The binder lies across a broad, mostly loop-built face of a flavodoxin family protein from Negativicutes, a face that mixes exposed aromatic and greasy side chains with several lysines, arginines and histidines. The sequence shown may be a single domain of that protein. Flavodoxin-like proteins typically bind a flavin cofactor. The binder is a small bundle of four helices. Every interface and binding effect described here is predicted from modelled structures, not measured.

Target sequence: MKTLVVYSSLTGNTKQVAQAIFKSLPEGTKLVAVEDLSTNLTDYDLVFVGFWVDRGTADKKAANLLAQLPNKKVALFATLGAYPDSEHAQNSLDNAAALLPEGSVVVNSFICQGKIAKSLAESFKKYPAGHPHAMTPERIAKHQEASKHPDEQDFKKAAEFAKQTYALVKGTINE

Starting binder sequence: MKKYSENDPEYLKFRNKVLRLAKEGKVEEIMELDRKNPDLFEKFMELVDAGYIDEEMFEEGVRLSR

This is the structural model for those sequences.
């Protein structure tokens, strides 16, 4: 079964998840950054498309790719700053899926947290104490948790997602 | 007073400017934008607190600000 993993990543968060997915799939699977992708995907039976969340949907590069994938079985994976069980996470996956043209289907999806930007947090640390936008204990705790991700458990879950997805699609095509 | 959507072009231009200033460490200029643009900055902070501005989005916003 011919499988492709393609990802869009500026900082490496989504790339790391893509690598974990790729390593869990059979020999012959291809891994490519979206900016290096050729335009001919006709021969792939399963395409994993990875994106970071931009305003509740796939980032622009991944969104452009998704809109051009007719007649494909697609698996989505993503990173975001919010918790992966949040409404924002689910809406982002749903909105990304909606970009696919007719004849394509999302067969499975996965989402996990990615790192937050330390430069932004450092800026708020310099606000005067008591300012409404200063680093509060709540903001500190959220930033500390997000800074751990993607972590080893995220990579393990991504690998499990990839294996389950591959097996599902293989059962429908090559048997 | 004014409620911005996360897709409003005025908000997005403001967001990208704040993100660039943060990348450059220009905190005094961020605080001035906060003071002069309370409704825009309130929308920005709402989205920061909700996790909409991760490291990937931050770098994209900085790129778009150029």

In the starting design, helix 4 and the loop before it cover the target's Ser9 to Thr14 loop, Trp52 and the strand end near Leu80. Helices 2 and 3 face the target's Leu120 to Tyr127 stretch, His133 and Arg139, while the binder's N-terminal part borders the target's Arg55. This design is the first reference, and each mutant is compared with the reference current at that point.

The first mutant is Leu12Phe + Asp54Thr. In the reference, Leu12 in helix 1 lies against the target's Arg55, and Asp54, in the loop before helix 4, rests on Leu80. Predicted binding is greatly reduced, and the reference stays. Phe12 still touches Arg55, whereas Thr54 makes only slight contact with the loops around it. Nearby, the binder's Asn7 loses its hydrogen bond to Arg55. These modest shifts do not fully explain so large a loss.

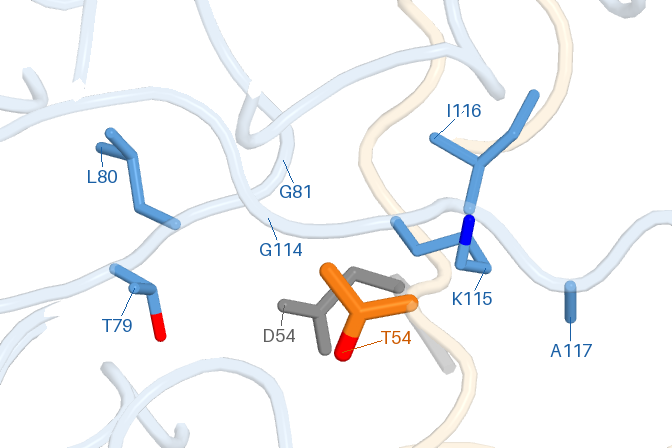
Asp54Thr in close-up, with the old side chain in gray, the new one in orange and target residues, including Leu80 and Lys115, in blue. Here and below, any dashes link polar atoms that lie close in one sampled model; a bond that most other predictions lack is treated as absent in the text.

Next comes Asp34Asn + Ile53Ser. Asp34 in helix 2 hydrogen-bonds to the target's Tyr127 and His133, while Ile53, in the loop before helix 4, only grazes Leu120. The mutant is a much poorer predicted binder, so the reference is kept. The model no longer places the binder with confidence, and new contacts cannot be read. Swapping a greasy side chain for a polar one near Leu120 may contribute, but the two replacements are not separated.

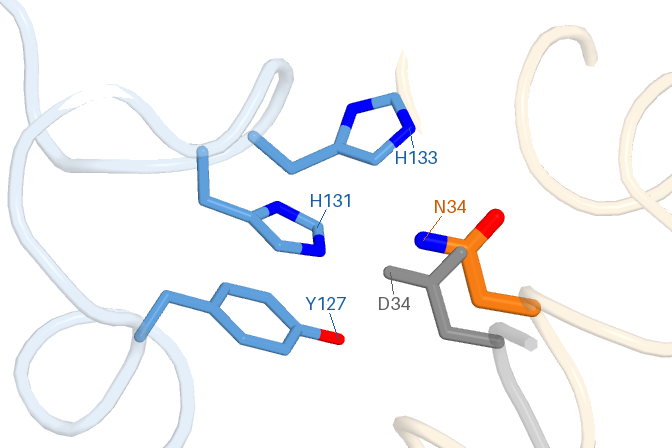
Asp34Asn, shown with the target's Tyr127, His131 and His133.

Phe44Trp + Glu55Gly follows. Phe44 in helix 3 sits against the target's Leu120 and Phe124. Glu55, at the start of helix 4, hydrogen-bonds to Thr11, touches Lys115 and pairs with it backbone to backbone. The pair is predicted to be strongly harmful and is not carried forward. Trp44 keeps both of its partners, and Gly55 keeps only the backbone pairing. The likely cost is the missing side chain at 55, though the tryptophan cannot be cleared.

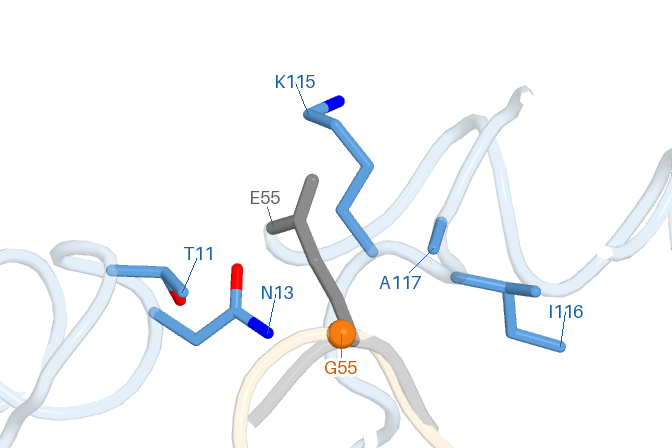
Glu55Gly, beside the target's Thr11, Asn13 and Lys115.

In Glu6Leu + Met57Asn, the old Glu6 lies against the target's Arg55 from the binder's N-terminal loop, and Met57 in helix 4 covers Trp52. This mutant is a better predicted binder and becomes the new reference. Leu6 still rests on Arg55. Asn57 still touches Trp52, and its side chain now hydrogen-bonds to the backbone of Val53. That added bond is a plausible source of the gain, although Leu6 may share in it.

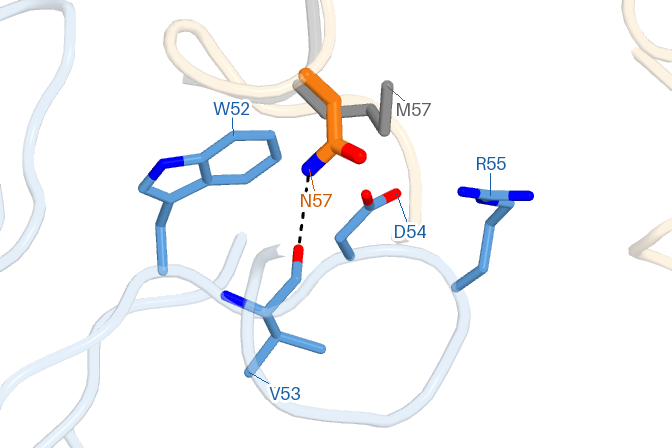
Met57Asn, with the target's Trp52, Val53 and Arg55.

Val48Leu + Asp49Tyr changes helix 3. Val48 has only marginal contact with the target's Phe124; Asp49 forms a salt bridge with Arg139, and its backbone hydrogen-bonds to Lys142. Predicted binding is essentially unchanged, and the reference stays. Leu48 now sits firmly against Phe124, while Tyr49 lies on Arg139 without the salt bridge or the backbone bond. The greasy contact gained may roughly offset the polar ones lost.

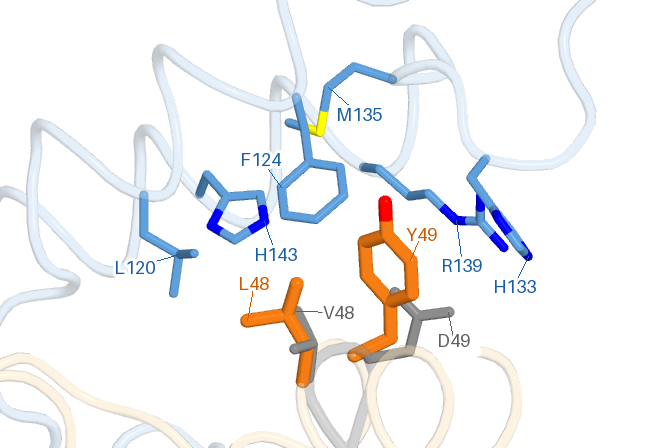
Val48Leu and Asp49Tyr, near the target's Phe124 and Arg139.

Leu6Glu + Leu12Ile alters two residues that both touch the target's Arg55, and returns position 6 to its starting identity. The result is a predicted loss, and the reference stands. Both new side chains still reach Arg55, but the neighboring Asn7 gives up its hydrogen bond to that arginine. Opposite charge at position 6 might have been expected to help, so the contacts leave the result only partly explained.

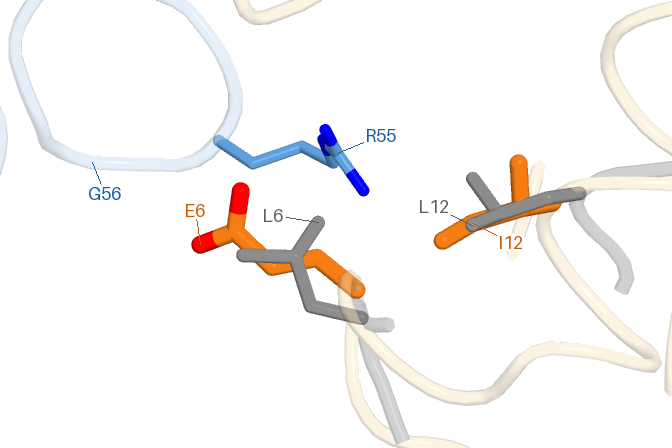
Leu6Glu and Leu12Ile, around the target's Arg55 and Gly56.

The next mutant, Glu55Thr + Phe58Tyr, works within helix 4. Glu55 hydrogen-bonds to the target's Thr11 and touches Lys115 and Ala117; Phe58 fills a patch formed by Ala117, Ser119 and Leu120. Predicted binding is reduced, and neither replacement is kept. Thr55 hydrogen-bonds to Thr11, Asn13 and the backbone of Lys115, while Tyr58 bonds to Ser119 but leaves Leu120. Since hydrogen bonds are not lacking, the loss of negative charge beside Lys115 may matter.

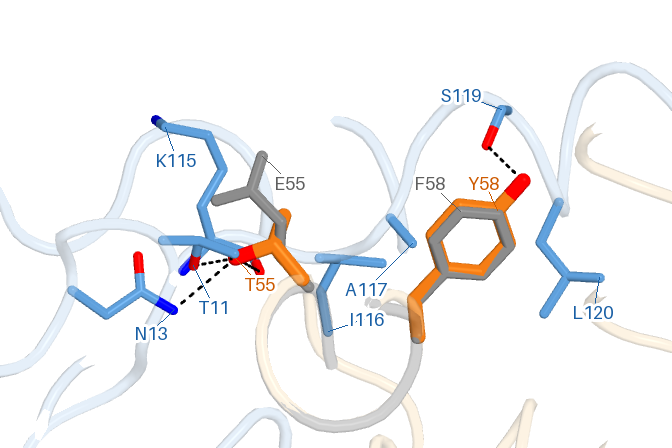
Glu55Thr and Phe58Tyr, against the target's Thr11, Lys115 and Ser119.

With Leu12Ala + Asn57Gln, the starting points are Leu12 on the target's Arg55, and Asn57 on Trp52 with its side-chain bond to the backbone of Val53. The mutant is a far poorer predicted binder, and the reference holds. Ala12 has no lasting contact with the target, and Gln57 touches Trp52 but lacks the bond to Val53. Alanine is probably too short to cover Arg55, though the lost bond at 57 could count equally.

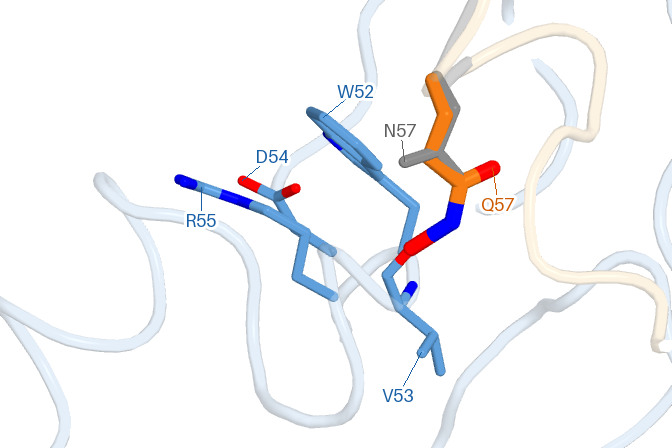
Asn57Gln, with the target's Trp52 and Val53.

Val27Glu + Glu60Tyr pairs a change in helix 2 with one in helix 4. Val27 lies over the target's Ser123, Lys126 and Tyr127; Glu60 touches Leu10 and Trp52. Predicted binding is improved, and this mutant becomes the reference. Glu27 contacts Ser123 through Lys126, and its side chain hydrogen-bonds to the backbone of Lys125 and Lys126. The binder's Glu28 also gains a salt bridge with Lys126. Tyr60 keeps the same two partners. Negative charge beside the lysines is a likely benefit, with Tyr60's share unknown.

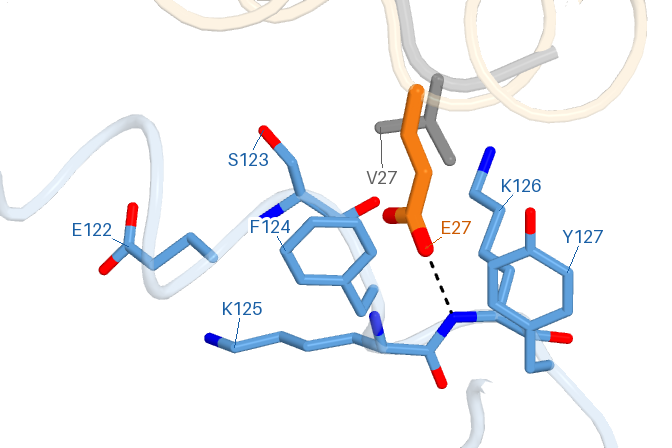
Val27Glu, beside the target's Ser123, Lys125 and Lys126.

Glu28Trp + Glu59Tyr replaces two acidic residues. Glu28 in helix 2 holds the salt bridge with the target's Lys126, and Glu59 in helix 4 touches Leu10 and Thr11. The combination is predicted to be very harmful, and the reference remains. No reliable binding pose emerges. Removing the negative charge opposite Lys126 is one probable cause.

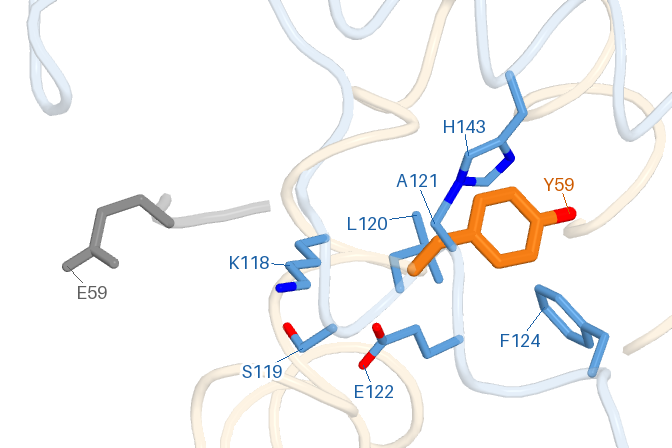
Glu59Tyr, laid onto the reference pose near the target's Leu120 and Phe124.

Asp54Trp + Phe58Tyr starts from Asp54 resting on the target's Leu80 and Phe58 on Ala117 and Leu120. Predicted binding falls, and the reference is retained. Trp54 spreads over Asn13, Trp52, Thr79, Leu80, Gly81 and Gly114, while Tyr58 keeps its partners and adds a hydrogen bond to Ser119. More contact therefore does not bring better predicted binding here. Tyrosine's polar hydroxyl may fit poorly in the greasy patch around 58.

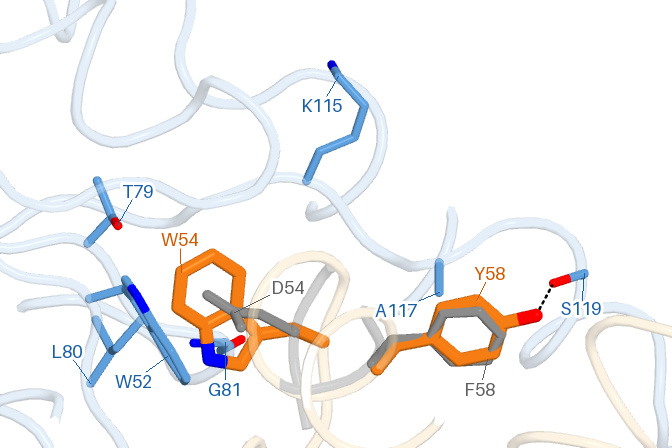
Asp54Trp and Phe58Tyr, with the target's Trp52, Leu80 and Ser119.

For Leu6Tyr + Ala22Val, Leu6 begins on the target's Arg55, and Ala22 in helix 1 sits against Leu120. The mutant is a much poorer predicted binder, leaving the reference in place. Its modelled position is too uncertain for contacts to be read. Extra bulk at 22, close to Leu120, may crowd the interface, but Tyr6 could also be responsible.

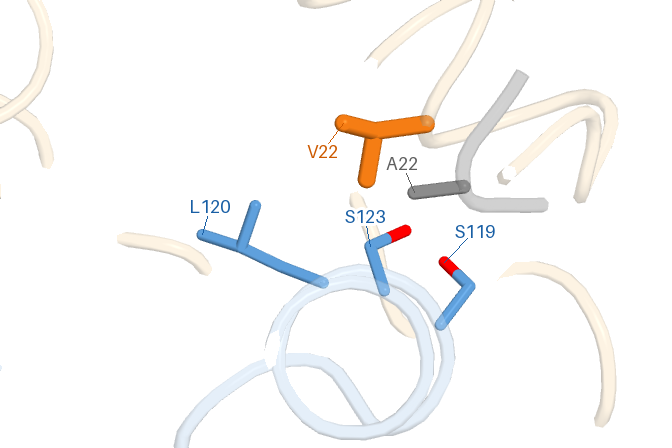
Ala22Val, facing the target's Ser119, Leu120 and Ser123.

Ala22Lys + Glu27Met changes Ala22, again on the target's Leu120, and Glu27, which bonds to the backbone of Lys125 and Lys126. A large predicted loss follows, and the reference is unchanged. The model again finds no dependable placement. Methionine cannot supply the negative charge that glutamate offers these lysines, which may explain part of the loss.

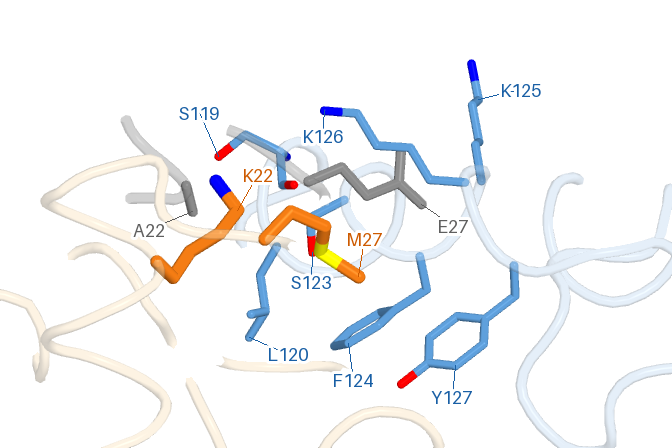
Ala22Lys and Glu27Met, near the target's Leu120, Lys125 and Lys126.

In Leu6Ala + Glu56Ile, Leu6 covers the target's Arg55. Glu56 in helix 4 hydrogen-bonds to Ser9 and Thr11, and its side chain also bonds to the backbone of Leu10, Thr11, Asn13 and Thr14. Predicted binding drops sharply, and the reference stays. The binder's position becomes unreliable. Isoleucine's side chain cannot form hydrogen bonds, so losing Glu56's network is a likely cause.

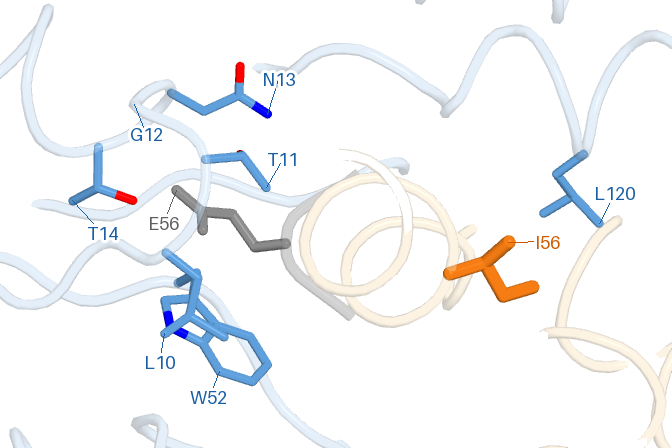
Glu56Ile, laid onto the reference pose beside the target's Thr11, Asn13 and Thr14.

Met31Leu + Glu55Trp replaces Met31 in helix 2, which touches the target's Lys126 and Tyr127, and Glu55, with its contacts to Thr11, Lys115 and Ala117. It is predicted to be severely harmful, and the reference is kept. Here too, no trustworthy pose remains. A large, uncharged tryptophan probably suits the space beside Lys115 badly, though Met31Leu is not tested alone.

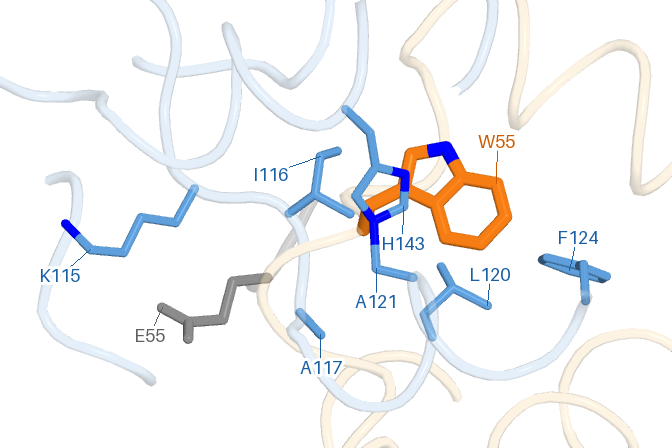
Glu55Trp, laid onto the reference pose near the target's Lys115 and Ala117.

The best design overall is therefore the Val27Glu + Glu60Tyr mutant, which also carries Glu6Leu and Met57Asn. It is a far better predicted binder than the starting design.

Final binder sequence: MKKYSLNDPEYLKFRNKVLRLAKEGKEEEIMELDRKNPDLFEKFMELVDAGYIDEENFEYGVRLSR

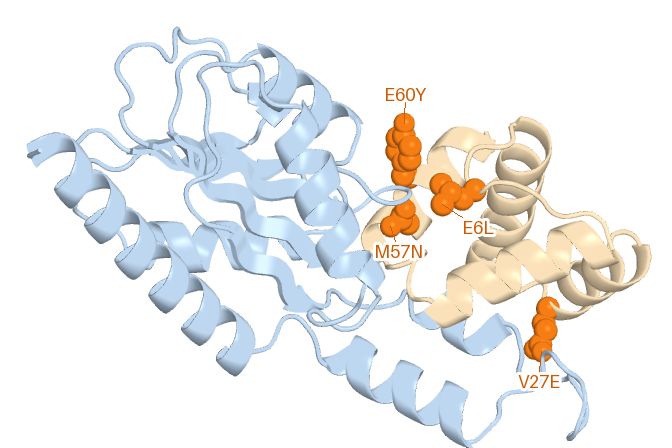
The whole final complex, with the target in pale blue, the binder in pale orange and the side chains that differ from the start as orange spheres.

For this target, the predictions favor acidic residues where helix 4 meets the Ser9 to Thr14 loop and Lys115. Glu55 loses out to glycine, threonine and tryptophan, and Glu56 to isoleucine, always alongside a second replacement. Position 57 favors asparagine, which reaches the backbone of Val53, over methionine or glutamine. Helix 2 appears to want glutamate at 27 and 28, facing Lys125 and Lys126. Near Arg55, leucine is the best choice seen at both 6 and 12. Position 22 seems to need a small residue against Leu120, and 58 a purely greasy aromatic one. Asp54 is best left alone, since neither threonine nor a wide-reaching tryptophan helps, while 48 and 49 tolerate change together. What to avoid is trading away acids near the lysines, adding bulk at 22, or judging a replacement by how much it touches. Because all replacements come in pairs, each of these lessons remains provisional.